A binder at this site on the sulfur reduction protein DsrE from Chloroflexota faces mixed chemistry. Hydrophobic side chains from helices and strands lie beside charged groups and open backbone, so covering the greasy surface risks burying polar atoms without partners.

Target sequence: MESVLMLINSAPSSVNTQRAGQLARTLHEQGQAVSLFLLQDGVLAALKDEAALRDLPREIACYALSEDLTLRGFTPLKVREQVQVANYTRLVALFDQHTRVIGAL

Starting nanobody: EVQLVESGGGLVQPGGSLRLSCAASGRWSSIDFIGWFRQAPGKGRELVASIRMSDGSTYYPDSVEGRFTISRDNAKRMVYLQMNSLRAEDTAVYYCAALGRTSGPDYKLYWGQGTQVTVSS

In silico complex, binder last:
Amino acid sequence: MESVLMLINSAPSSVNTQRAGQLARTLHEQGQAVSLFLLQDGVLAALKDEAALRDLPREIACYALSEDLTLRGFTPLKVREQVQVANYTRLVALFDQHTRVIGAL
Amino acid sequence: EVQLVESGGGLVQPGGSLRLSCAASGRWSSIDFIGWFRQAPGKGRELVASIRMSDGSTYYPDSVEGRFTISRDNAKRMVYLQMNSLRAEDTAVYYCAALGRTSGPDYKLYWGQGTQVTVSS
């Protein structure tokens, strides 16, 4: 089974984040396992009041980098329950678990 | 491409200090992050220090906070890990890792070969 880890580093309002969501859905519909890892400004999509990326299939796992959340002043309490807060140790494990790692468009 | 070479490991007594070095060659400017990871026998690799290349911000897990310090020298393309107050549980192979964008859409995680740190009486 093909598996893709997508790194999303753009703010939720950006065209790049919208395109990343569209690509994730398309890959999922084609039978690929997809995971999203949010970092840099991309972690803002993990917040409870943020609408971006909410409509993706639940099979698409979503992670947010704890270091980037902390740098931007957010605690895990601000993060949606569907998003796993993860550090670089977890990111490394995800690299090993996926056949391809790509950046958001 | 980025190549990473670690050095500075060795045998040290509990309470002692070591300074690890990571020499980077290749596309230094493409690196978003450099971190030190360690792997003890039978365990996975765990992060012990990281530095964001854009602004120099650092992160440490609780297990090493206050004892380990990561730093960099951009002119020499070097990253360092100063380890103080070493304990037996710090015994591991230490790896330097860099996350960077390649040409095209792909990201790559680059690893060095590792350097052994042994803390023993």
């Amino acid at each position: 089974m093909e598996s893709v880890l997508m790194l999303i580093n753009s703010a939720p309002s950006s065209v790049n984040t919208q395109r990343a969501g569209q690509l994730a859905r398309t890959l999922h519909e084609q039978g690929q396992a997809v995971s999203l890892f949010l970092l840099q400004d991309g972690v803002l999509a993990a917040l409870k009041d943020e609408a971006a990326l909410r409509d993706l299939p639940r099979e698409i796992a979503c992670y947010a980098l704890s270091e980037d959340l902390t740098l931007r002043g957010f605690t895990p309490l601000k993060v949606r329950e569907q998003v796993q807060v993860a550090n670089y140790t977890r990111l490394v494990a995800l690299f090993d678990q996926h056949t391809r790692v790509i950046g958001a468009l | 491409e980025v190549q990473l070479v670690e050095s500075g490991g060795g045998l040290v007594q509990p309470g002692g200090s070591l300074r690890l070095s990571c020499a980077a060659s290749g596309r230094w400017s493409s690196i978003d992050f450099i971190g030190w990871f360690r792997q003890a026998p039978g365990k996975g690799r765990e992060l012990v220090a990281s530095i964001r290349m854009s602004d120099g911000s650092t992160y440490y897990p609780d297990s090493v906070e206050g004892r380990f310090t990561i730093s960099r020298d951009n002119a020499k393309r070097m990253v360092y890990l100063q380890m103080n107050s070493l304990r037996a549980e710090d015994t591991a192979v230490y790896y330097c890792a860099a996350l960077g964008r390649t040409s095209g859409p792909d990201y790559k995680l680059y690893w060095g070969q590792g350097t052994q740190v042994t803390v023993s009486s």

All structures and binding effects described here are computed, and none has been measured. Each trial is compared with the parent sequence, the best design up to that point, which changes only where stated.

## Trial 1: Position 107

Y107->G in CDR3 makes the nanobody far less likely to bind, by the model. The tyrosine rests against target L7, I102 and G103, whereas the glycine variant cannot be placed reliably. Removing the ring probably empties a hydrophobic patch and loosens the loop.

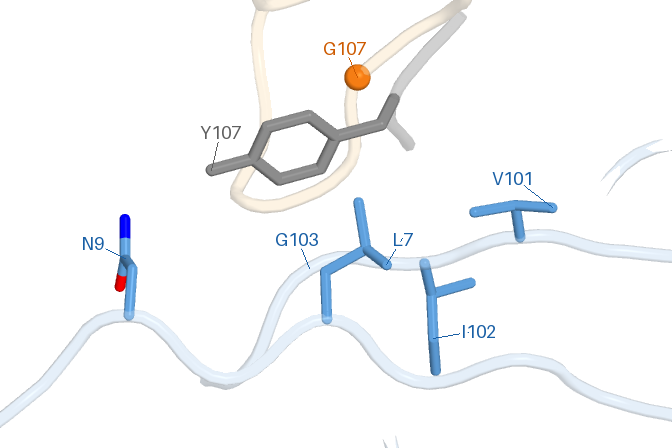
Y107->G overlaid on the parent's pose, with the old side chain gray, the new residue orange and target L7, N9, V101, I102 and G103 blue. Dashes in these pictures mark polar contacts in a single prediction; the text goes by what most predictions agree on, which may be fewer bonds.

## Trial 2: Position 52

With R52->S in CDR2, predicted affinity is lower. Arginine lies against target Q40, forms a salt bridge with D68 and hydrogen-bonds to Y88. Serine only grazes Q40 and seems too short to reach the other partners.

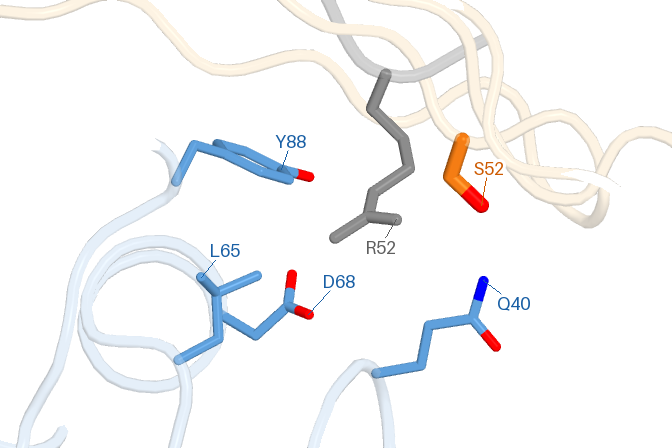
R52->S beside target Q40, L65, D68 and Y88.

## Trial 3: Positions 59 and 106

Together, Y59->L in CDR2 and D106->S in CDR3 are predicted to be deleterious. Leucine keeps little of the tyrosine's contact with target E67, and serine gives up the salt bridge to target R100. Either loss could be responsible.

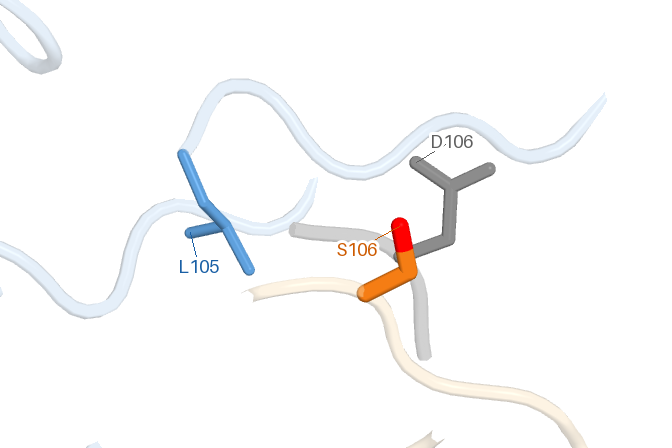
D106->S with target L105, the parent overlaid on the new pose.

## Trial 4: Position 99

L99->I in CDR3 is expected to enhance affinity greatly. Leucine touches target F95, while isoleucine reaches L91 as well, and binder Y107 now also meets F95. Branching closer to the backbone may fit this hydrophobic surface more snugly. The swap enters the parent sequence.

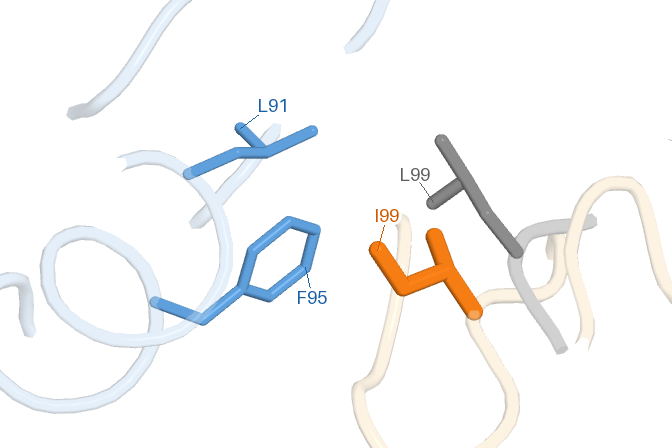
L99->I beside target L91 and F95.

## Trial 5: Positions 52 and 107

With R52->W and Y107->L, the modelled interface improves. Tryptophan gives up the salt bridge to target D68, but covers L39 and Q40 and still hydrogen-bonds to Y88. Leucine loses target F95 while retaining L7, V101, I102, G103 and a backbone hydrogen bond with V101.

In the framework, F37 gains contact with target Y88 and R45 bonds to the backbone of target T89, while CDR3's I99 leaves target L91. Neither swap can be credited alone, and both are carried forward.

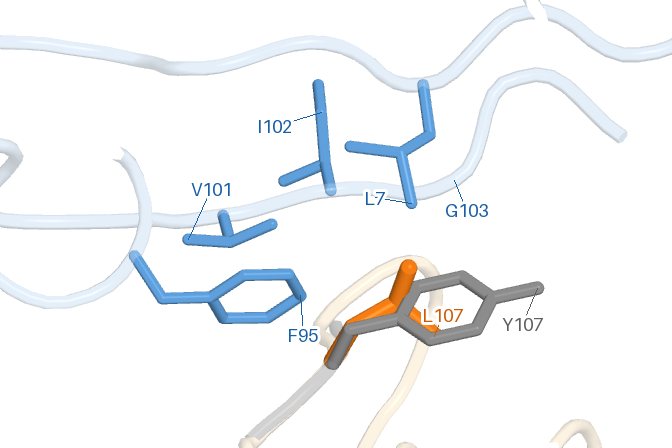
Y107->L among target L7, F95, V101, I102 and G103.

## Trial 6: Positions 55 and 107

Pairing D55->T in CDR2 with L107->F is expected to reduce affinity. Threonine loses the aspartate's faint contact with target Q40, and binder W52 also leaves Q40. Phenylalanine adds target F95 and L105 to the leucine's partners, so wider contact here does not guarantee a better design.

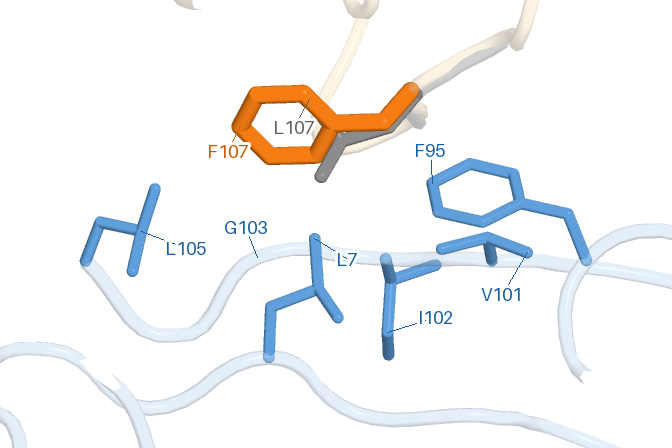
L107->F among target L7, F95, V101, I102, G103 and L105.

## Trial 7: Positions 50 and 109

S50->T in CDR2 and L109->R in CDR3 leave predicted affinity far lower. In the parent sequence, S50 brushes target Y88 and L109 sits on target V92 and F95. The variant has no dependable placement. A charge on that hydrophobic patch is the likelier cause, though the swaps are not separated.

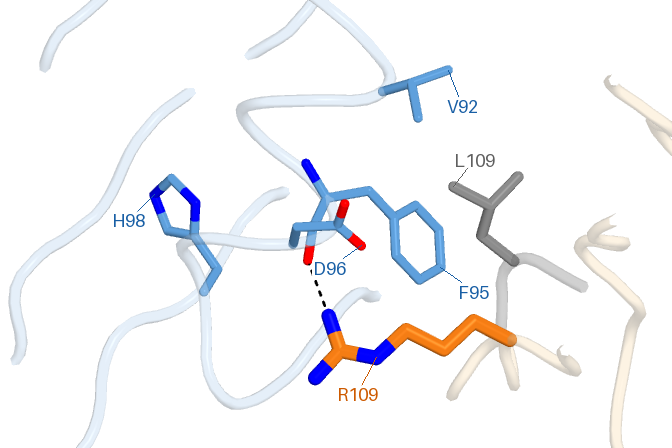
L109->R with target V92, F95, D96 and H98.

## Trial 8: Positions 52 and 108

A design carrying W52->F and the CDR3 swap K108->Y is less likely to bind, by the model. Phenylalanine still covers target L39 and Q40 but lacks a donor for the hydrogen bond to Y88. Position 108 only skims target F95 either way, and binder L107 gains contact there. The missing bond is a plausible cause, but Y108 may contribute.

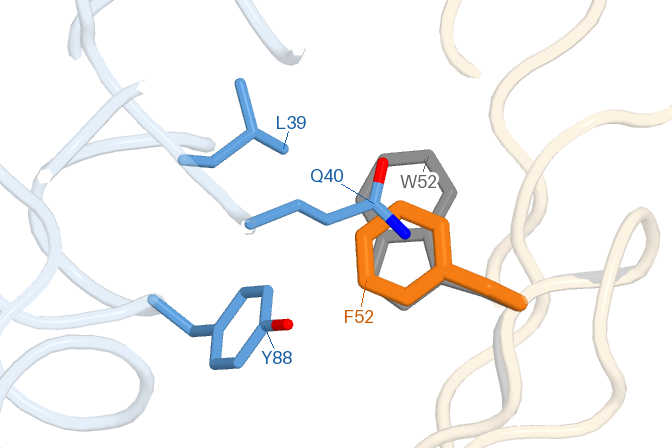
W52->F beside target L39, Q40 and Y88.

## Trial 9: Positions 106 and 107

Under D106->T and L107->H, the modelled interface deteriorates sharply. Threonine trades the salt bridge to target R100 for glancing contact with V101 and I102. Histidine keeps the backbone bond to target V101 and touches G103 and L105, but no longer packs against L7, V101 or I102. Its polar ring probably suits these aliphatic residues poorly.

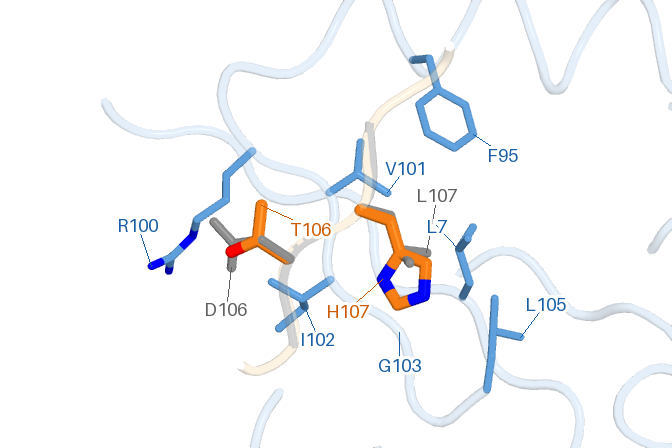
L107->H and D106->T with target L7, F95, R100 to G103 and L105.

## Trial 10: Position 108

K108->W is predicted to be deleterious. Both side chains make only marginal contact with target F95. Binder R101 gains a hydrogen bond to the backbone of target L105, and binder L107 reaches F95, so the contacts do not explain the decline.

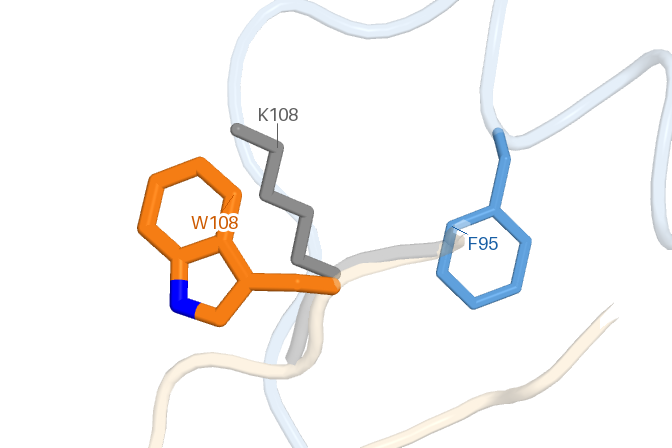
K108->W near target F95.

## Trial 11: Position 106

D106->N is predicted to be neutral. Aspartate lies against target R100 in a salt bridge, and asparagine hydrogen-bonds to the same arginine. A polar partner therefore appears sufficient, even without charge. The parent sequence keeps D106.

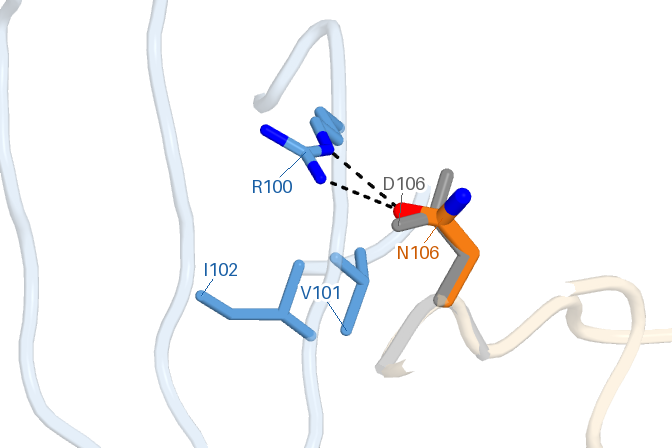
D106->N beside target R100, V101 and I102.

## Trial 12: Positions 33 and 59

Combining F33->N in CDR1 with Y59->N is expected to reduce affinity greatly. Position 33 goes from packing against target Y88 to scarcely reaching it. Position 59 keeps target E67, loses L71, and gains packing and a hydrogen bond with Y88, which binder S50 also meets. These additions apparently cannot replace two aromatic rings.

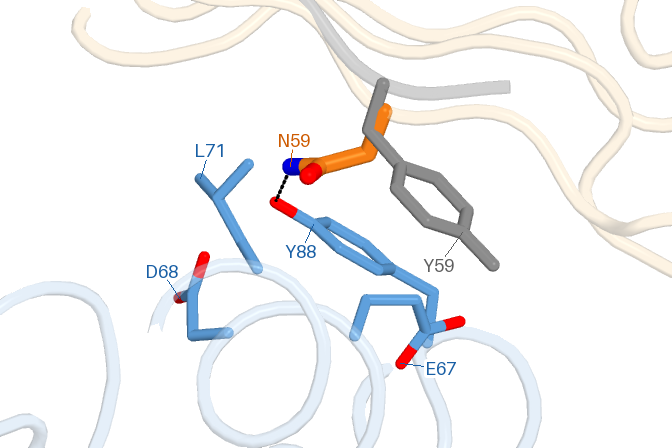
Y59->N with target E67, D68, L71 and Y88.

## Trial 13: Positions 55 and 105

With D55->Y and the CDR3 swap P105->L, predicted affinity is higher. Leucine preserves the proline's contact with target I102 and backbone bond to G103, and adds A104. Tyrosine finds no lasting partner, where aspartate brushed target Q40. Binder W52 and D106 lose packing against target Q40 and R100, respectively. The leucine's longer reach may explain the gain, but it is not isolated here. Both swaps join the parent sequence.

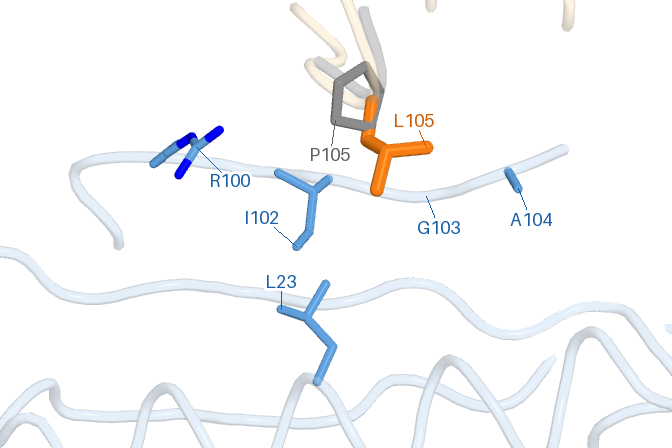
P105->L with target L23, R100, I102, G103 and A104.

## Trial 14: Position 52

W52->I makes binding less likely, by the model. Tryptophan covers target L39 and hydrogen-bonds to Y88, while isoleucine merely grazes Q40. Hydrophobicity alone seems inadequate without the indole's reach and donor.

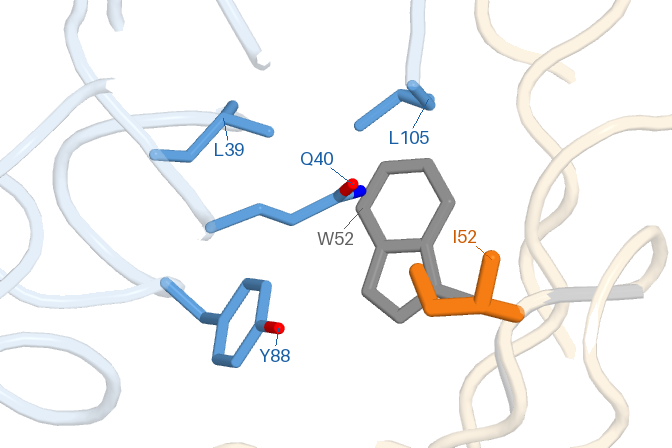
W52->I with target L39, Q40, Y88 and L105.

## Trial 15: Position 107

L107->A is predicted to be strongly deleterious. The backbone bond to target V101 survives, but packing against target L7, V101, I102, G103 and L105 disappears. Binder D106 regains packing on target R100 without rescuing the design. This suggests that the side chain's hydrophobic bulk anchors the loop.

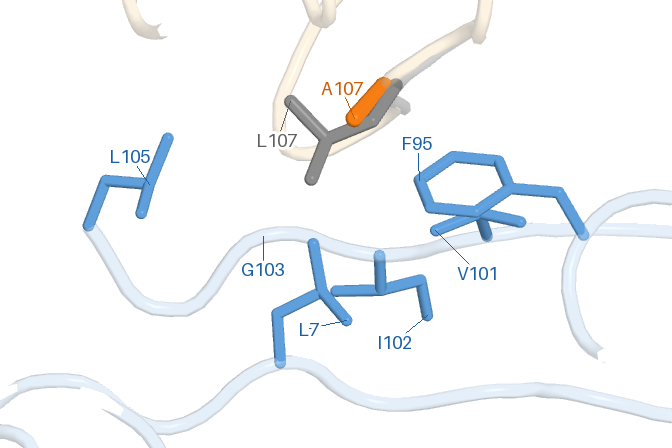
L107->A among target L7, F95, V101, I102, G103 and L105.

## Trial 16: Positions 33 and 107

After F33->N and L107->Y, predicted affinity is much lower. Asparagine still touches target Y88 and adds a hydrogen bond, while tyrosine exchanges target L105 for F95. Binder S50 and I99 gain contact with Y88, but W52 loses its bond to it. Binder D32 and R45 also part from target L105 and T89, respectively. Since earlier parents accommodate Y107, suspicion falls on N33 and the rearrangement around Y88.

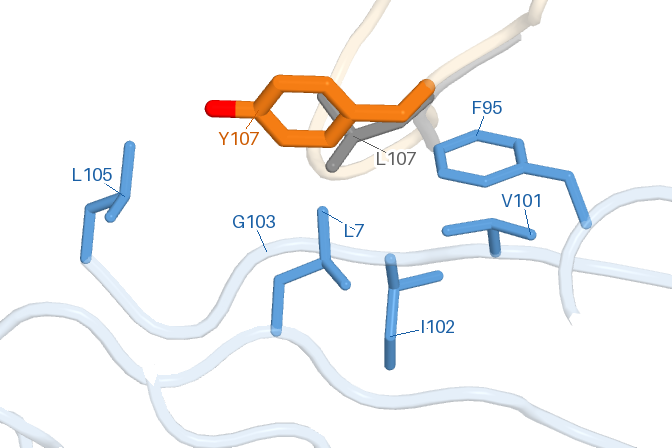
L107->Y among target L7, F95, V101, I102, G103 and L105.

## Trial 17: Positions 106 and 109

D106->S with L109->P leaves the design far less likely to bind, by the model. The parent's residues pair with target R100 and cover V92 and F95, but no trustworthy complex emerges for the variant. Proline may distort CDR3 as well as remove the leucine's packing.

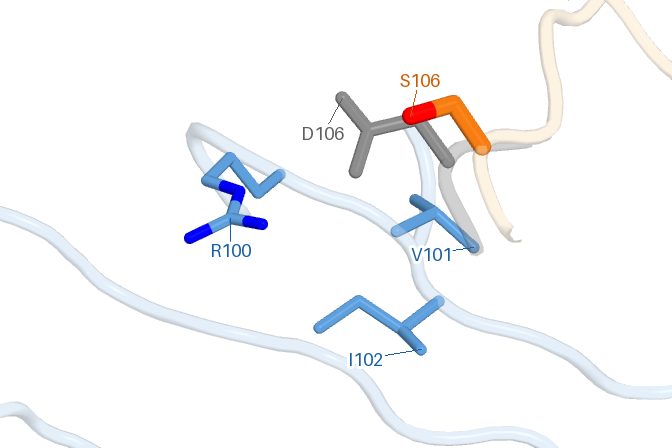
D106->S with target R100, V101 and I102.

## Trial 18: Positions 59 and 107

Y59->W and L107->P together are expected to reduce affinity severely. Y59 normally contacts target E67, and L107 fills the patch around target L7 and I102, but the variant's binding mode is uncertain. Proline lacks an amide hydrogen and could disrupt the backbone pairing with target V101. The tryptophan's share is unknown.

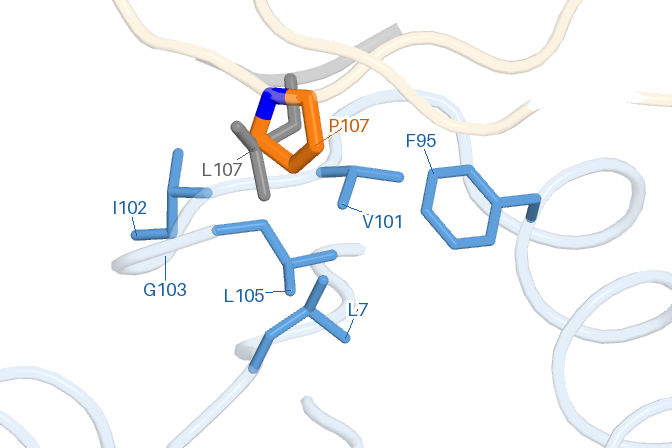
L107->P with target L7, F95, V101, I102, G103 and L105.

## Trial 19: Position 105

With the binder swap L105->G, the modelled interface deteriorates. Leucine touches target I102 and A104 and bonds through its backbone to G103. Glycine holds none of these contacts, suggesting that a larger or more rigid residue steadies the backbone pairing.

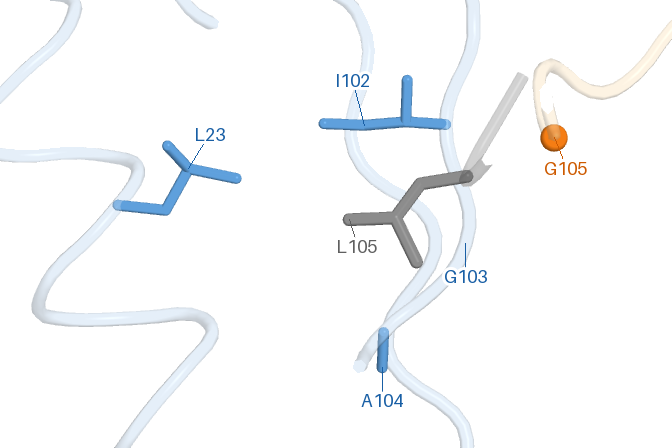
L105->G with target L23, I102, G103 and A104.

## The resulting design

The best design comes from trial 13 and carries R52->W, D55->Y, L99->I, P105->L and Y107->L. Its predicted affinity is far higher than the starting nanobody's, and its interface is modelled with confidence.

Final sequence: EVQLVESGGGLVQPGGSLRLSCAASGRWSSIDFIGWFRQAPGKGRELVASIWMSYGSTYYPDSVEGRFTISRDNAKRMVYLQMNSLRAEDTAVYYCAAIGRTSGLDLKLYWGQGTQVTVSS

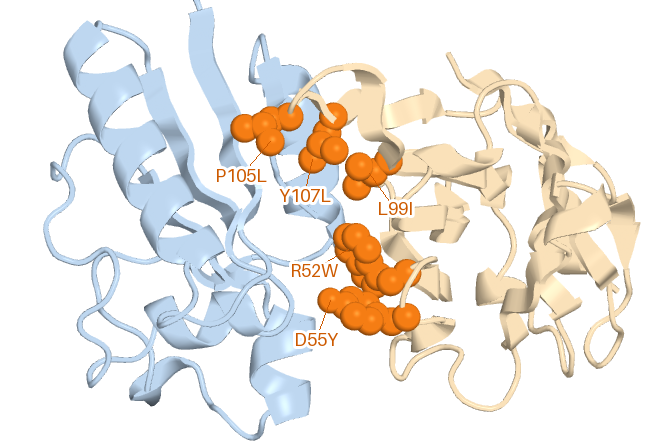
The final complex, with the target pale blue, the binder pale orange and side chains that differ from the start as orange spheres.

The predictions favor a CDR3 that pairs its backbone with target V101 and G103 and covers the neighboring hydrophobic surface with leucines at 105 and 107. Between them, aspartate or asparagine at 106 can partner target R100. On the target helix bearing V92 and F95, they favor binder I99, the only gain traced to a single swap, alongside L109 and framework F37 and W111.

Around target Y88, the preferred designs keep aromatic F33 and a large hydrogen-bond donor at 52, with binder Y59 against target E67. The predictions argue against small residues at 52 or 107, glycine at 105 and aromatics at 108. On the less direct evidence of paired swaps, they also discourage asparagine at 33, histidine at 107, arginine at 109 and proline at either 107 or 109.